An arginine on a β-strand is the landmark of this site on the GlcG/HbpS family heme-binding protein from Pseudomonas. The strand runs into a threonine-serine loop, and a nearby helix presents both nonpolar and polar side chains. The binder was an antibody Fv.

Target sequence: MILTQSCLTLDLARHCLNATLQKASELNVRVSIAIVDVGGNLIHMAHMDGAPLQSRDIALNKALTAVGFGISTSQWQSRLERCSTAVQRGLPAQPTIALFGGGEPFRLTSQVIGAIGVSGASEAIDCECALAAIARATELLDLEQ

Starting Fv: VH: QVQLQESGPGLVKPSETLSLTCTVSGFSDKNVEDHWVRQAPGKGLEWLGVINRQGDVNYNTPFTSRLTISVDTSKNQFSLKLSSVTAADTAVYYCARQNRTAIKHWGQGTLVTVSS VL: EIVLTQSPDFQSVTPKEKVTITCRASQSVIFYLHWYQQKPDQSPKLLIKHATTLNSGIPSRFSGSGSGTDFTLTINSLEAEDAATYYCQQDNNPPWTFGQGTKLEIK

A model of the two together, with the target as the first chain:
């Protein structure tokens, strides 16, 4: 039995990463950016000059969390409040998990095709940068009709 | 260019099954999701459910026991069956196609009246 | 289930004026919110997708804003043809839901 899935391509990831870099420059921040495919493989990344060292791993973890759970990492604050204490303590301790804003899945219809993670500024700014990529993806995917 | 057209009986008796087919013509991507939405006279839009090309469905909660959505990719059609209808099911039924990010293409709608 | 509440339910408006319609979600939908226009006896028509992106062919007097739970549809300089009912719709979490609608009429 074989699973067929739509996947984010490098070509689309390049356009989306450029949109995020442009947004970060407009907001005068320095961030790390990671884009993963549906299997969680890193396919494109950038580390802006002067972005915090730790932001590289955190951006990747946000992307992996977003593609893995299929939801924006910004939703985790409220989702954790509804979880047991064991989950609240245990889930953030897992490798490759980042449960705060800056990670966004890319969608084609309702199917997740990949994700972006952004880290290096405030949580709100990381989210704005990530959403710039999603907006760019939406624009480009609509043109393929 | 993409066109959707609902077809089926406009009058259905109470307790019977409402059955509609949506025929899609024109060029469209293979990776689409197809929706049924209804609108009772003078009321707002009510989402009924969605089906993808693999046959996976998601139904609005009040309809899970009565609603069946199916797809025939060879005929470029998808269908709705709503069992055990009552007068409350009288509405204009729309089929619609989501091709990327939002529902963009809508049929003209067909009024289905549930009456003895 | 995510409930979308629009305001106002009804508005009588003068041509050339700016009109705003709001949509409040019962929980965050991030930006997975869309706006539709429906004229009498017609099918809904997509205006705005993902809160702010104007659908192809829609006049630039329409714009959308917001994220999270609070969203706004704006018509800058209303035209007579804009008399219609407007709906917001979310697809962040199933089931997909519509707002109750906002009817605009021309004075």
């Amino acid at each position: 039995m074989i699973l067929t899935q739509s996947c984010l391509t490098l070509d689309l990831a390049r356009h989306c990463l450029n949109a995020t870099l442009q947004k970060a420059s407009e907001l005068n921040v320095r961030v790390s950016i990671a884009i993963v495919d549906v299997g969680g493989n890193l396919i494109h990344m950038a580390h802006m000059d002067g972005a915090p060292l730790q932001s590289r791993d955190i951006a990747l973890n946000k992307a992996l969390t977003a593609v893995g759970f299929g939801i924006s990492t910004s939703q985790w604050q409220s989702r954790l409040e509804r979880c047991s204490t064991a989950v609240q303590r245990g889930l953030p301790a897992q490798p490759t998990i980042a449960l705060f804003g800056g990670g966004e899945p890319f969608r084609l219809t309702s199917q997740v095709i990949g994700a972006i993670g952004v880290s290096g500024a405030s949580e709100a700014i990381d989210c704005e940068c990530a959403l710039a990529a999603i907006a760019r993806a939406t624009e480009l995917l609509d043109l393929e009709q | 260019q993409v066109q959707l057209q609902e077809s089926g009986p406009g009058l259905v008796k109470p307790s019977e099954t409402l059955s509609l087919t949506c025929t899609v013509s024109g060029f469209s991507d293979k990776n689409v999701e197809d929706h049924w939405v209804r609108q009772a006279p003078g009321k707002g839009l009510e989402w009924l459910g969605v089906i993808n090309r693999q046959g996976d469905v998601n139904y609005n909660t009040p309809f899970t026991s009565r609603l069946t959505i199916s797809v025939d990719t060879s005929k470029n059609q998808f269908s709705l069956k709503l069992s055990s209808v009552t007068a409350a099911d009288t509405a204009v039924y729309y089929c619609a196609r989501q091709n990327r990010t939002a529902i963009k293409h809508w049929g003209q709608g067909t009024l289905v009246t549930v009456s003895s | 289930e995510i409930v979308l509440t629009q305001s106002p339910d009804f508005q009588s408006v003068t041509p050339k004026e700016k009109v705003t319609i709001t949509c409040r979600a019962s929980q965050s939908v991030i930006f997975y919110l869309h706006w539709y226009q429906q004229k009498p006896d017609q099918s809904p028509k997509l205006l705005i997708k993902h809160a702010t992106t104007l659908n192809s062919g829609i006049p630039s007097r329409f714009s959308g804003s917001g994220s999270g739970t609070d969203f706004t549809l704006t018509i800058n300089s209303l035209e007579a043809e804009d008399a219609a009912t407007y709906y917001c719709q979310q697809d962040n979490n199933p089931p997909w839901t519509f707002g109750q609608g906002t009817k605009l009429e021309i004075k």

All structures and binding outcomes here are predictions, with no measurements behind them. Residues are numbered sequentially along each chain, not by an antibody scheme. Each candidate was compared with the reference, the best design up to that point.

## Candidate 1: light-chain Y32A

Light-chain Y32, in CDR-L1, lay against the landmark arginine, target R107. For predicted binding, the change to alanine was severely detrimental.

The complex could no longer be modelled with confidence. An aromatic ring offers arginine a broad face to rest on, which a methyl group probably could not replace.

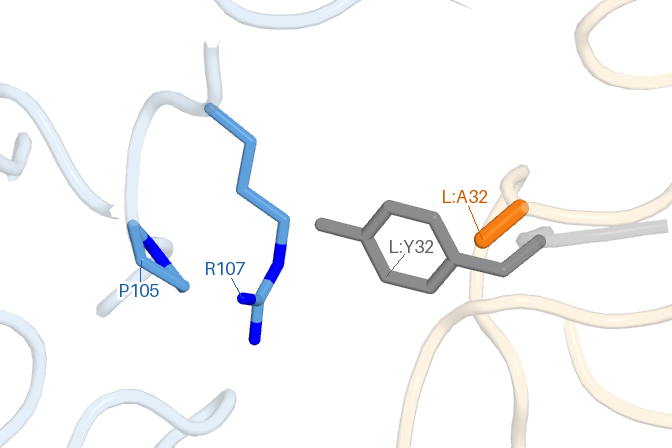
Light-chain Y32A is shown with the old side chain gray, the new one orange, and target P105 and R107 blue. Each close-up shows one of several predicted models, with close polar atoms joined by dashes; a bond that most other predictions lack is treated as absent in the text.

## Candidate 2: light-chain F31T

The adjacent light-chain F31 touched I134 on the target helix. Following F31T, the modelled complex was about equally stable, and the reference stood.

Threonine met target L131 instead. Its methyl group may have supplied enough nonpolar contact to offset the lost ring.

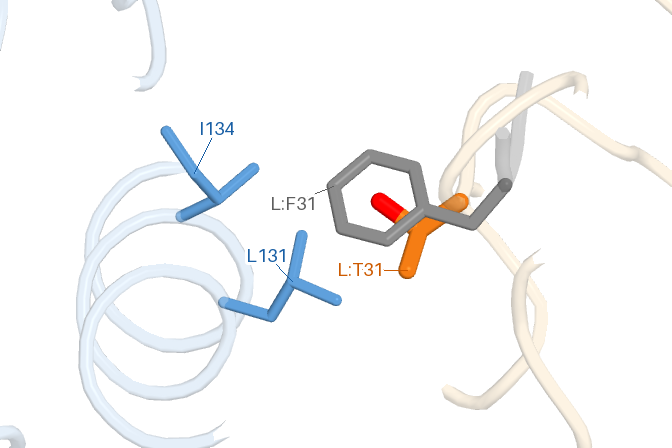
Light-chain F31T is shown with target L131 and I134.

## Candidate 3: light-chain F31Y

The same phenylalanine, resting on target I134, was changed to tyrosine. With F31Y present, the antibody's predicted hold tightened, and this candidate became the reference.

Tyrosine covered target L131 and I134 and hydrogen-bonded to the backbone of P105, plausibly anchoring the ring. Elsewhere, light-chain K49 and T53 gained contact with the target helix, while heavy-chain E33 lost its hydrogen bond to target T109.

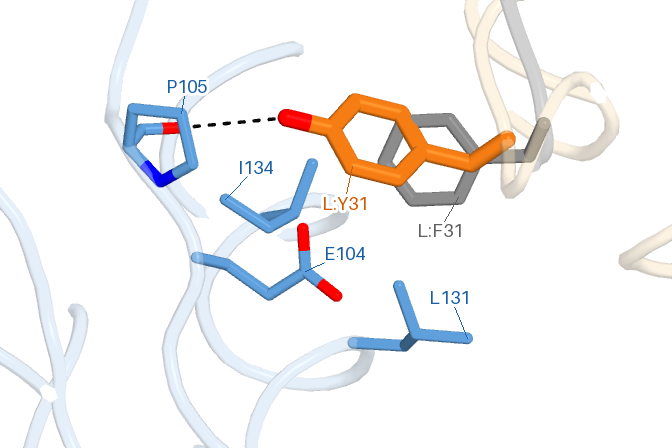
Light-chain F31Y appears among target E104, P105, L131 and I134.

## Candidate 4: light-chain N55H

Light-chain N55, in CDR-L2, only grazed target D142. Computed binding after N55H was much the same, and the change was not kept.

Histidine merely brushed target D142 and Q145, suggesting a peripheral position. Shifts elsewhere, including a salt bridge from heavy-chain K104 to target D142, brought no net benefit.

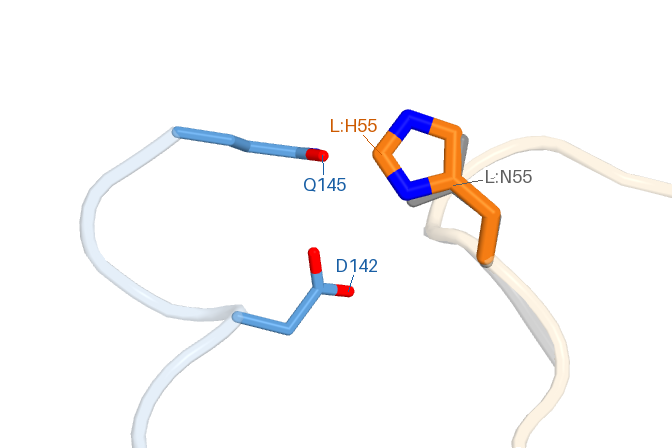
Light-chain N55H is drawn beside target D142 and Q145.

## Candidate 5: heavy-chain E33T

Heavy-chain E33, in CDR-H1, lay against target T109 and S110 and hydrogen-bonded to the serine's side chain and backbone. Carrying E33T, the antibody was expected to attach far less firmly.

No reliable binding arrangement emerged. Threonine probably lacked both the reach and the paired acceptor oxygens that suited glutamate to this loop.

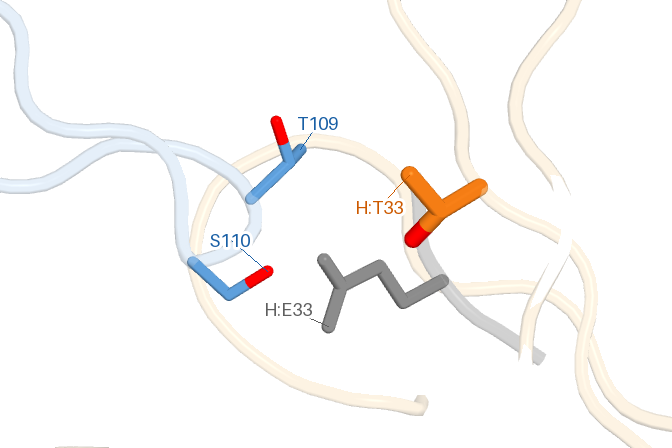
Heavy-chain E33T is shown with target T109 and S110.

## Candidate 6: heavy-chain E33D

Aspartate next replaced the glutamate facing target T109 and S110, keeping the charge on a shorter side chain. As far as predicted binding went, E33D was detrimental.

Both hydrogen bonds to S110 and the contact with T109 survived, but packing against S110 did not. The extra methylene of glutamate apparently allowed a closer fit.

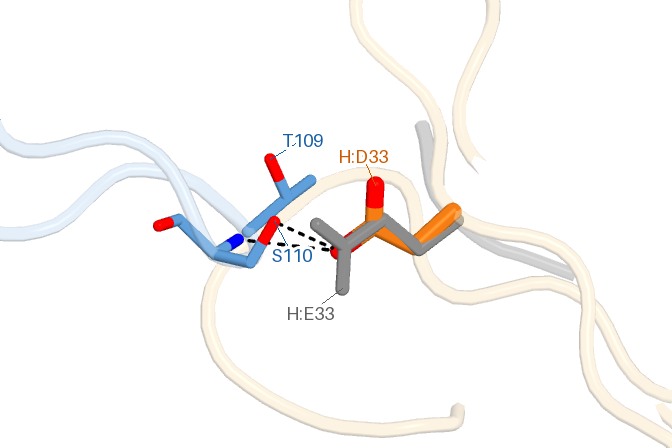
Heavy-chain E33D appears beside target T109 and S110.

## Candidate 7: heavy-chain E33S

Serine put a small hydroxyl side chain in place of the same glutamate at target T109 and S110. Following E33S, the modelled complex was much less stable, so glutamate stayed.

The antibody could not be placed with confidence. Together, the three replacements suggested that the loop needed a carboxylate first and sufficient length second.

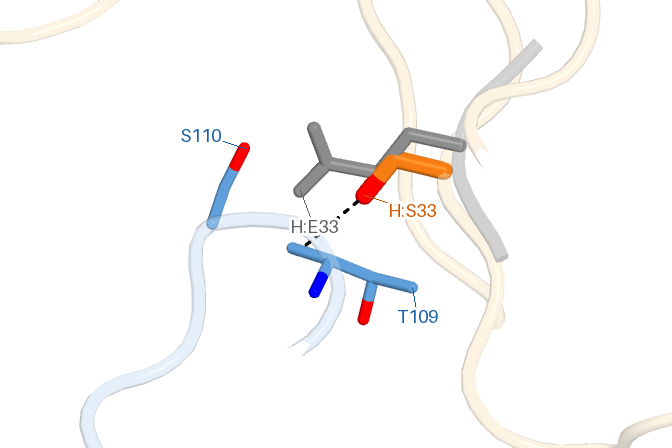
Heavy-chain E33S is drawn with target T109 and S110.

## Candidate 8: heavy-chain Q98L

Heavy-chain Q98, in CDR-H3, rested against target T109. Once Q98L was present, the predicted hold tightened, and the change was carried forward.

Leucine kept that contact, and its nonpolar tip may have suited the threonine methyl better than an amide did. Heavy-chain T101 also reached target D142, although light-chain D91 lost its salt bridge and backbone hydrogen bond to target R107.

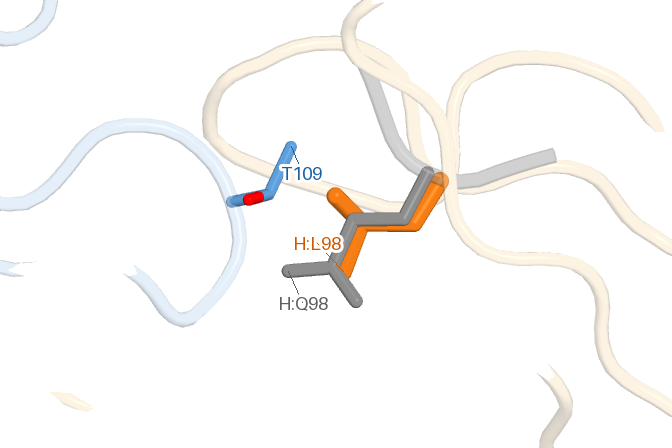
Heavy-chain Q98L is shown next to target T109.

## Candidate 9: light-chain H50L

Light-chain H50, in CDR-L2, both touched and hydrogen-bonded to target T138. Predicted binding after H50L was weaker, and histidine was retained.

Leucine preserved the contact but could not bond to the hydroxyl, a likely source of the penalty. Light-chain Y31 and Y32 also lost hydrogen bonds to the target, and the return of light-chain D91 to target R107 did not compensate.

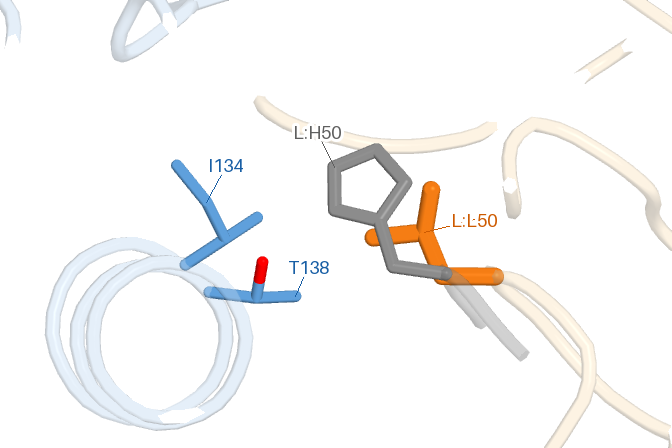
Light-chain H50L appears with target I134 and T138.

## Candidate 10: light-chain Y31F

Light-chain Y31, which covered target L131 and I134 and bonded to the P105 backbone, was returned to phenylalanine. Carrying Y31F, the antibody was expected to attach more firmly, and it became the reference.

The ring gave up its hydrogen bond and spread across target L131, I134 and A135. Heavy-chain E33 and light-chain D91 regained hydrogen bonds to target T109 and R107 respectively, while light-chain I30, Y32 and K49 lost interactions. Tyrosine had been preferred before heavy-chain Q98L, so the better ring may have depended on how the whole Fv was seated. The contacts did not fully explain the reversal.

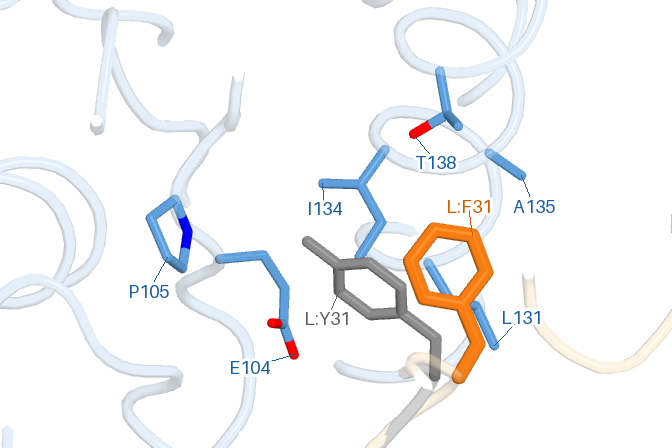
Light-chain Y31F is drawn among target E104, P105, L131, I134, A135 and T138.

## Candidate 11: heavy-chain N31L

Heavy-chain N31, in CDR-H1, leaned on target L108. In terms of predicted binding, N31L was essentially neutral, and the reference was unchanged.

Leucine touched the same residue and gained no other partner. Greater hydrophobicity alone seemed to offer little here.

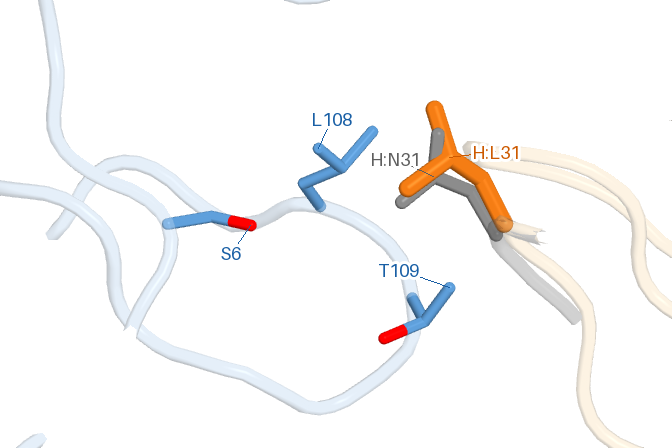
Heavy-chain N31L is shown with target S6, L108 and T109.

## Candidate 12: light-chain N93R

Light-chain N93, in CDR-L3, hydrogen-bonded to target Q75. Following N93R, the computed complex was about as stable as before, and asparagine stayed.

Arginine kept the bond but brought its positive charge near target R79, while heavy-chain R100 gained contact with target D142. Small costs and gains may have cancelled.

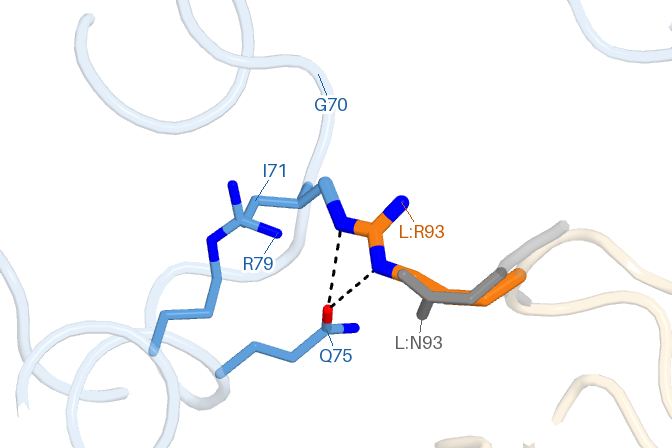
Light-chain N93R appears near target G70, I71, Q75 and R79.

## Candidate 13: light-chain I30N

Light-chain I30, in CDR-L1, made only glancing contact with target S72, E104, L131 and I134. With I30N in place, the predicted hold loosened, and the change was dropped.

Asparagine did form a hydrogen bond to target E104. That bond perhaps failed to repay the cost of stripping water from polar groups beside a nonpolar patch.

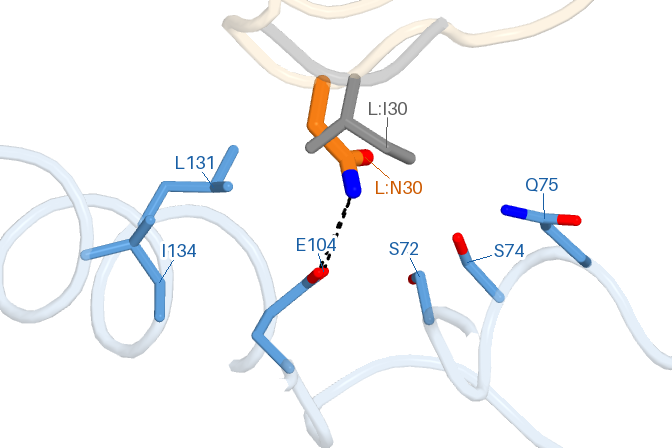
Light-chain I30N is drawn with target residues including S72, E104, L131 and I134.

## Candidate 14: heavy-chain R100T

Heavy-chain R100, in CDR-H3, lay along target L108 and E144, paired backbone to backbone with T109, and hydrogen-bonded to the backbones of L141 and E144. Modelled binding after R100T was far weaker.

Threonine kept the L108 contact and T109 pairing and bonded to target Q145, but lost the bonds to L141 and E144, probably for want of reach. Heavy-chain N31 gained a hydrogen bond to target S6, while light-chain N93 lost its bond to target Q75.

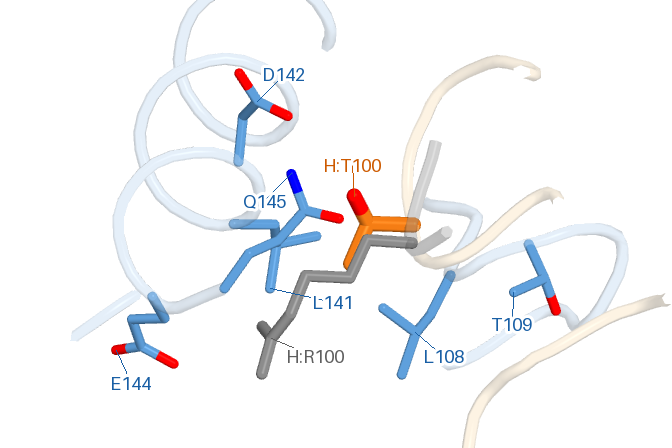
Heavy-chain R100T is shown among target L108, T109, L141, D142, E144 and Q145.

## Candidate 15: light-chain D91P

Light-chain D91, in CDR-L3, held target R107 through a salt bridge and a backbone hydrogen bond. Carrying D91P, the antibody was predicted to attach much less firmly.

Proline made no lasting contact, and light-chain Y32 also parted from R107. Removing the charge while constraining the backbone probably dismantled the arginine's binding site.

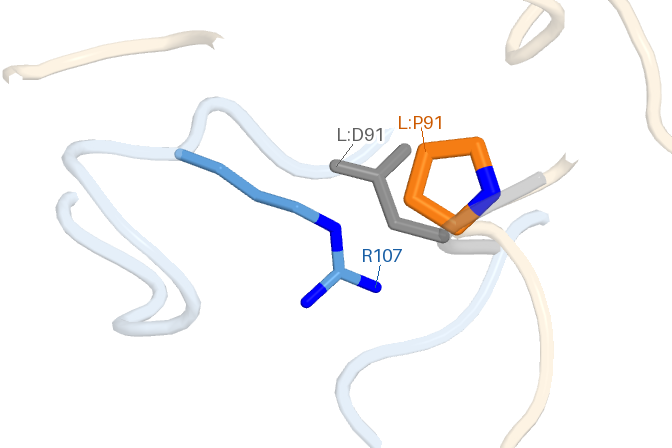
Light-chain D91P appears beside target R107.

## Candidate 16: heavy-chain R100H

Histidine replaced the heavy-chain arginine that spanned target L108, T109, L141 and E144. For computed binding, R100H was detrimental, though less so than threonine, and arginine stayed.

Histidine retained the packing and hydrogen bonds and added contact with target Q145, so contacts alone did not explain the loss. Arginine's dependable positive charge may have better suited the backbone carbonyls at the end of the helix.

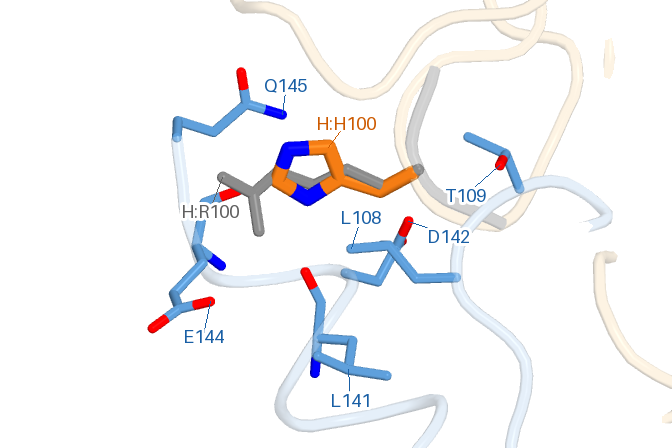
Heavy-chain R100H is drawn among target L108, T109, L141, D142, E144 and Q145.

## The resulting design

The best design was candidate 10: VH: QVQLQESGPGLVKPSETLSLTCTVSGFSDKNVEDHWVRQAPGKGLEWLGVINRQGDVNYNTPFTSRLTISVDTSKNQFSLKLSSVTAADTAVYYCARLNRTAIKHWGQGTLVTVSS VL: EIVLTQSPDFQSVTPKEKVTITCRASQSVIFYLHWYQQKPDQSPKLLIKHATTLNSGIPSRFSGSGSGTDFTLTINSLEAEDAATYYCQQDNNPPWTFGQGTKLEIK

Its predicted binding was far better than that of the starting Fv. Because light-chain position 31 went to tyrosine and back, heavy-chain Q98L was the only net change.

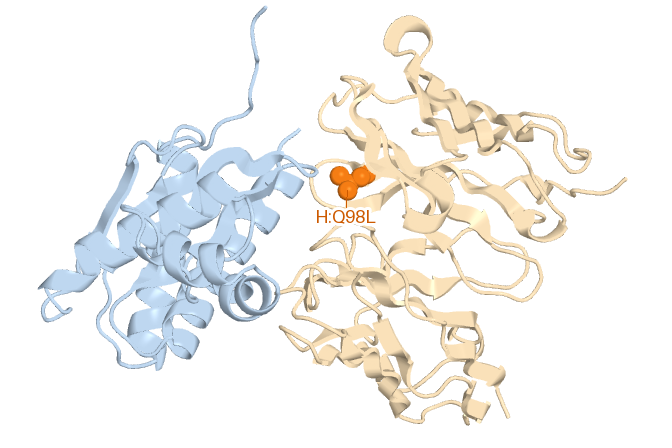
The final complex is shown with the target pale blue, the antibody pale orange, and heavy-chain L98, the side chain differing from the start, as orange spheres.

## What the target asked of a binder

Along the target strand and loop, the predictions favored an aromatic ring at light-chain 32 and an aspartate at light-chain 91 to hold R107, a full-length glutamate at heavy-chain 33 for T109 and S110, and leucine at heavy-chain 98 against T109. At heavy-chain 100 they favored a long, positively charged arginine, bridging from that segment to the backbone of target L141 and E144.

On the target helix, they favored an aromatic ring at light-chain 31 over L131, I134 and A135, with phenylalanine preferred once heavy-chain L98 was present. Nonpolar isoleucine suited light-chain 30, and polar histidine suited light-chain 50, opposite target T138. Light-chain K49 and heavy-chain K104 formed salt bridges with target D142, but neither was varied. Heavy-chain 31 and light-chain 55 and 93 each tolerated the one replacement tried.

The predictions argued against shortening heavy-chain E33 or R100, stripping the ring from light-chain Y32, placing proline at light-chain 91, or making light-chain 50 nonpolar. They also argued against giving up the nonpolar side chain at light-chain 30, even in exchange for a new hydrogen bond.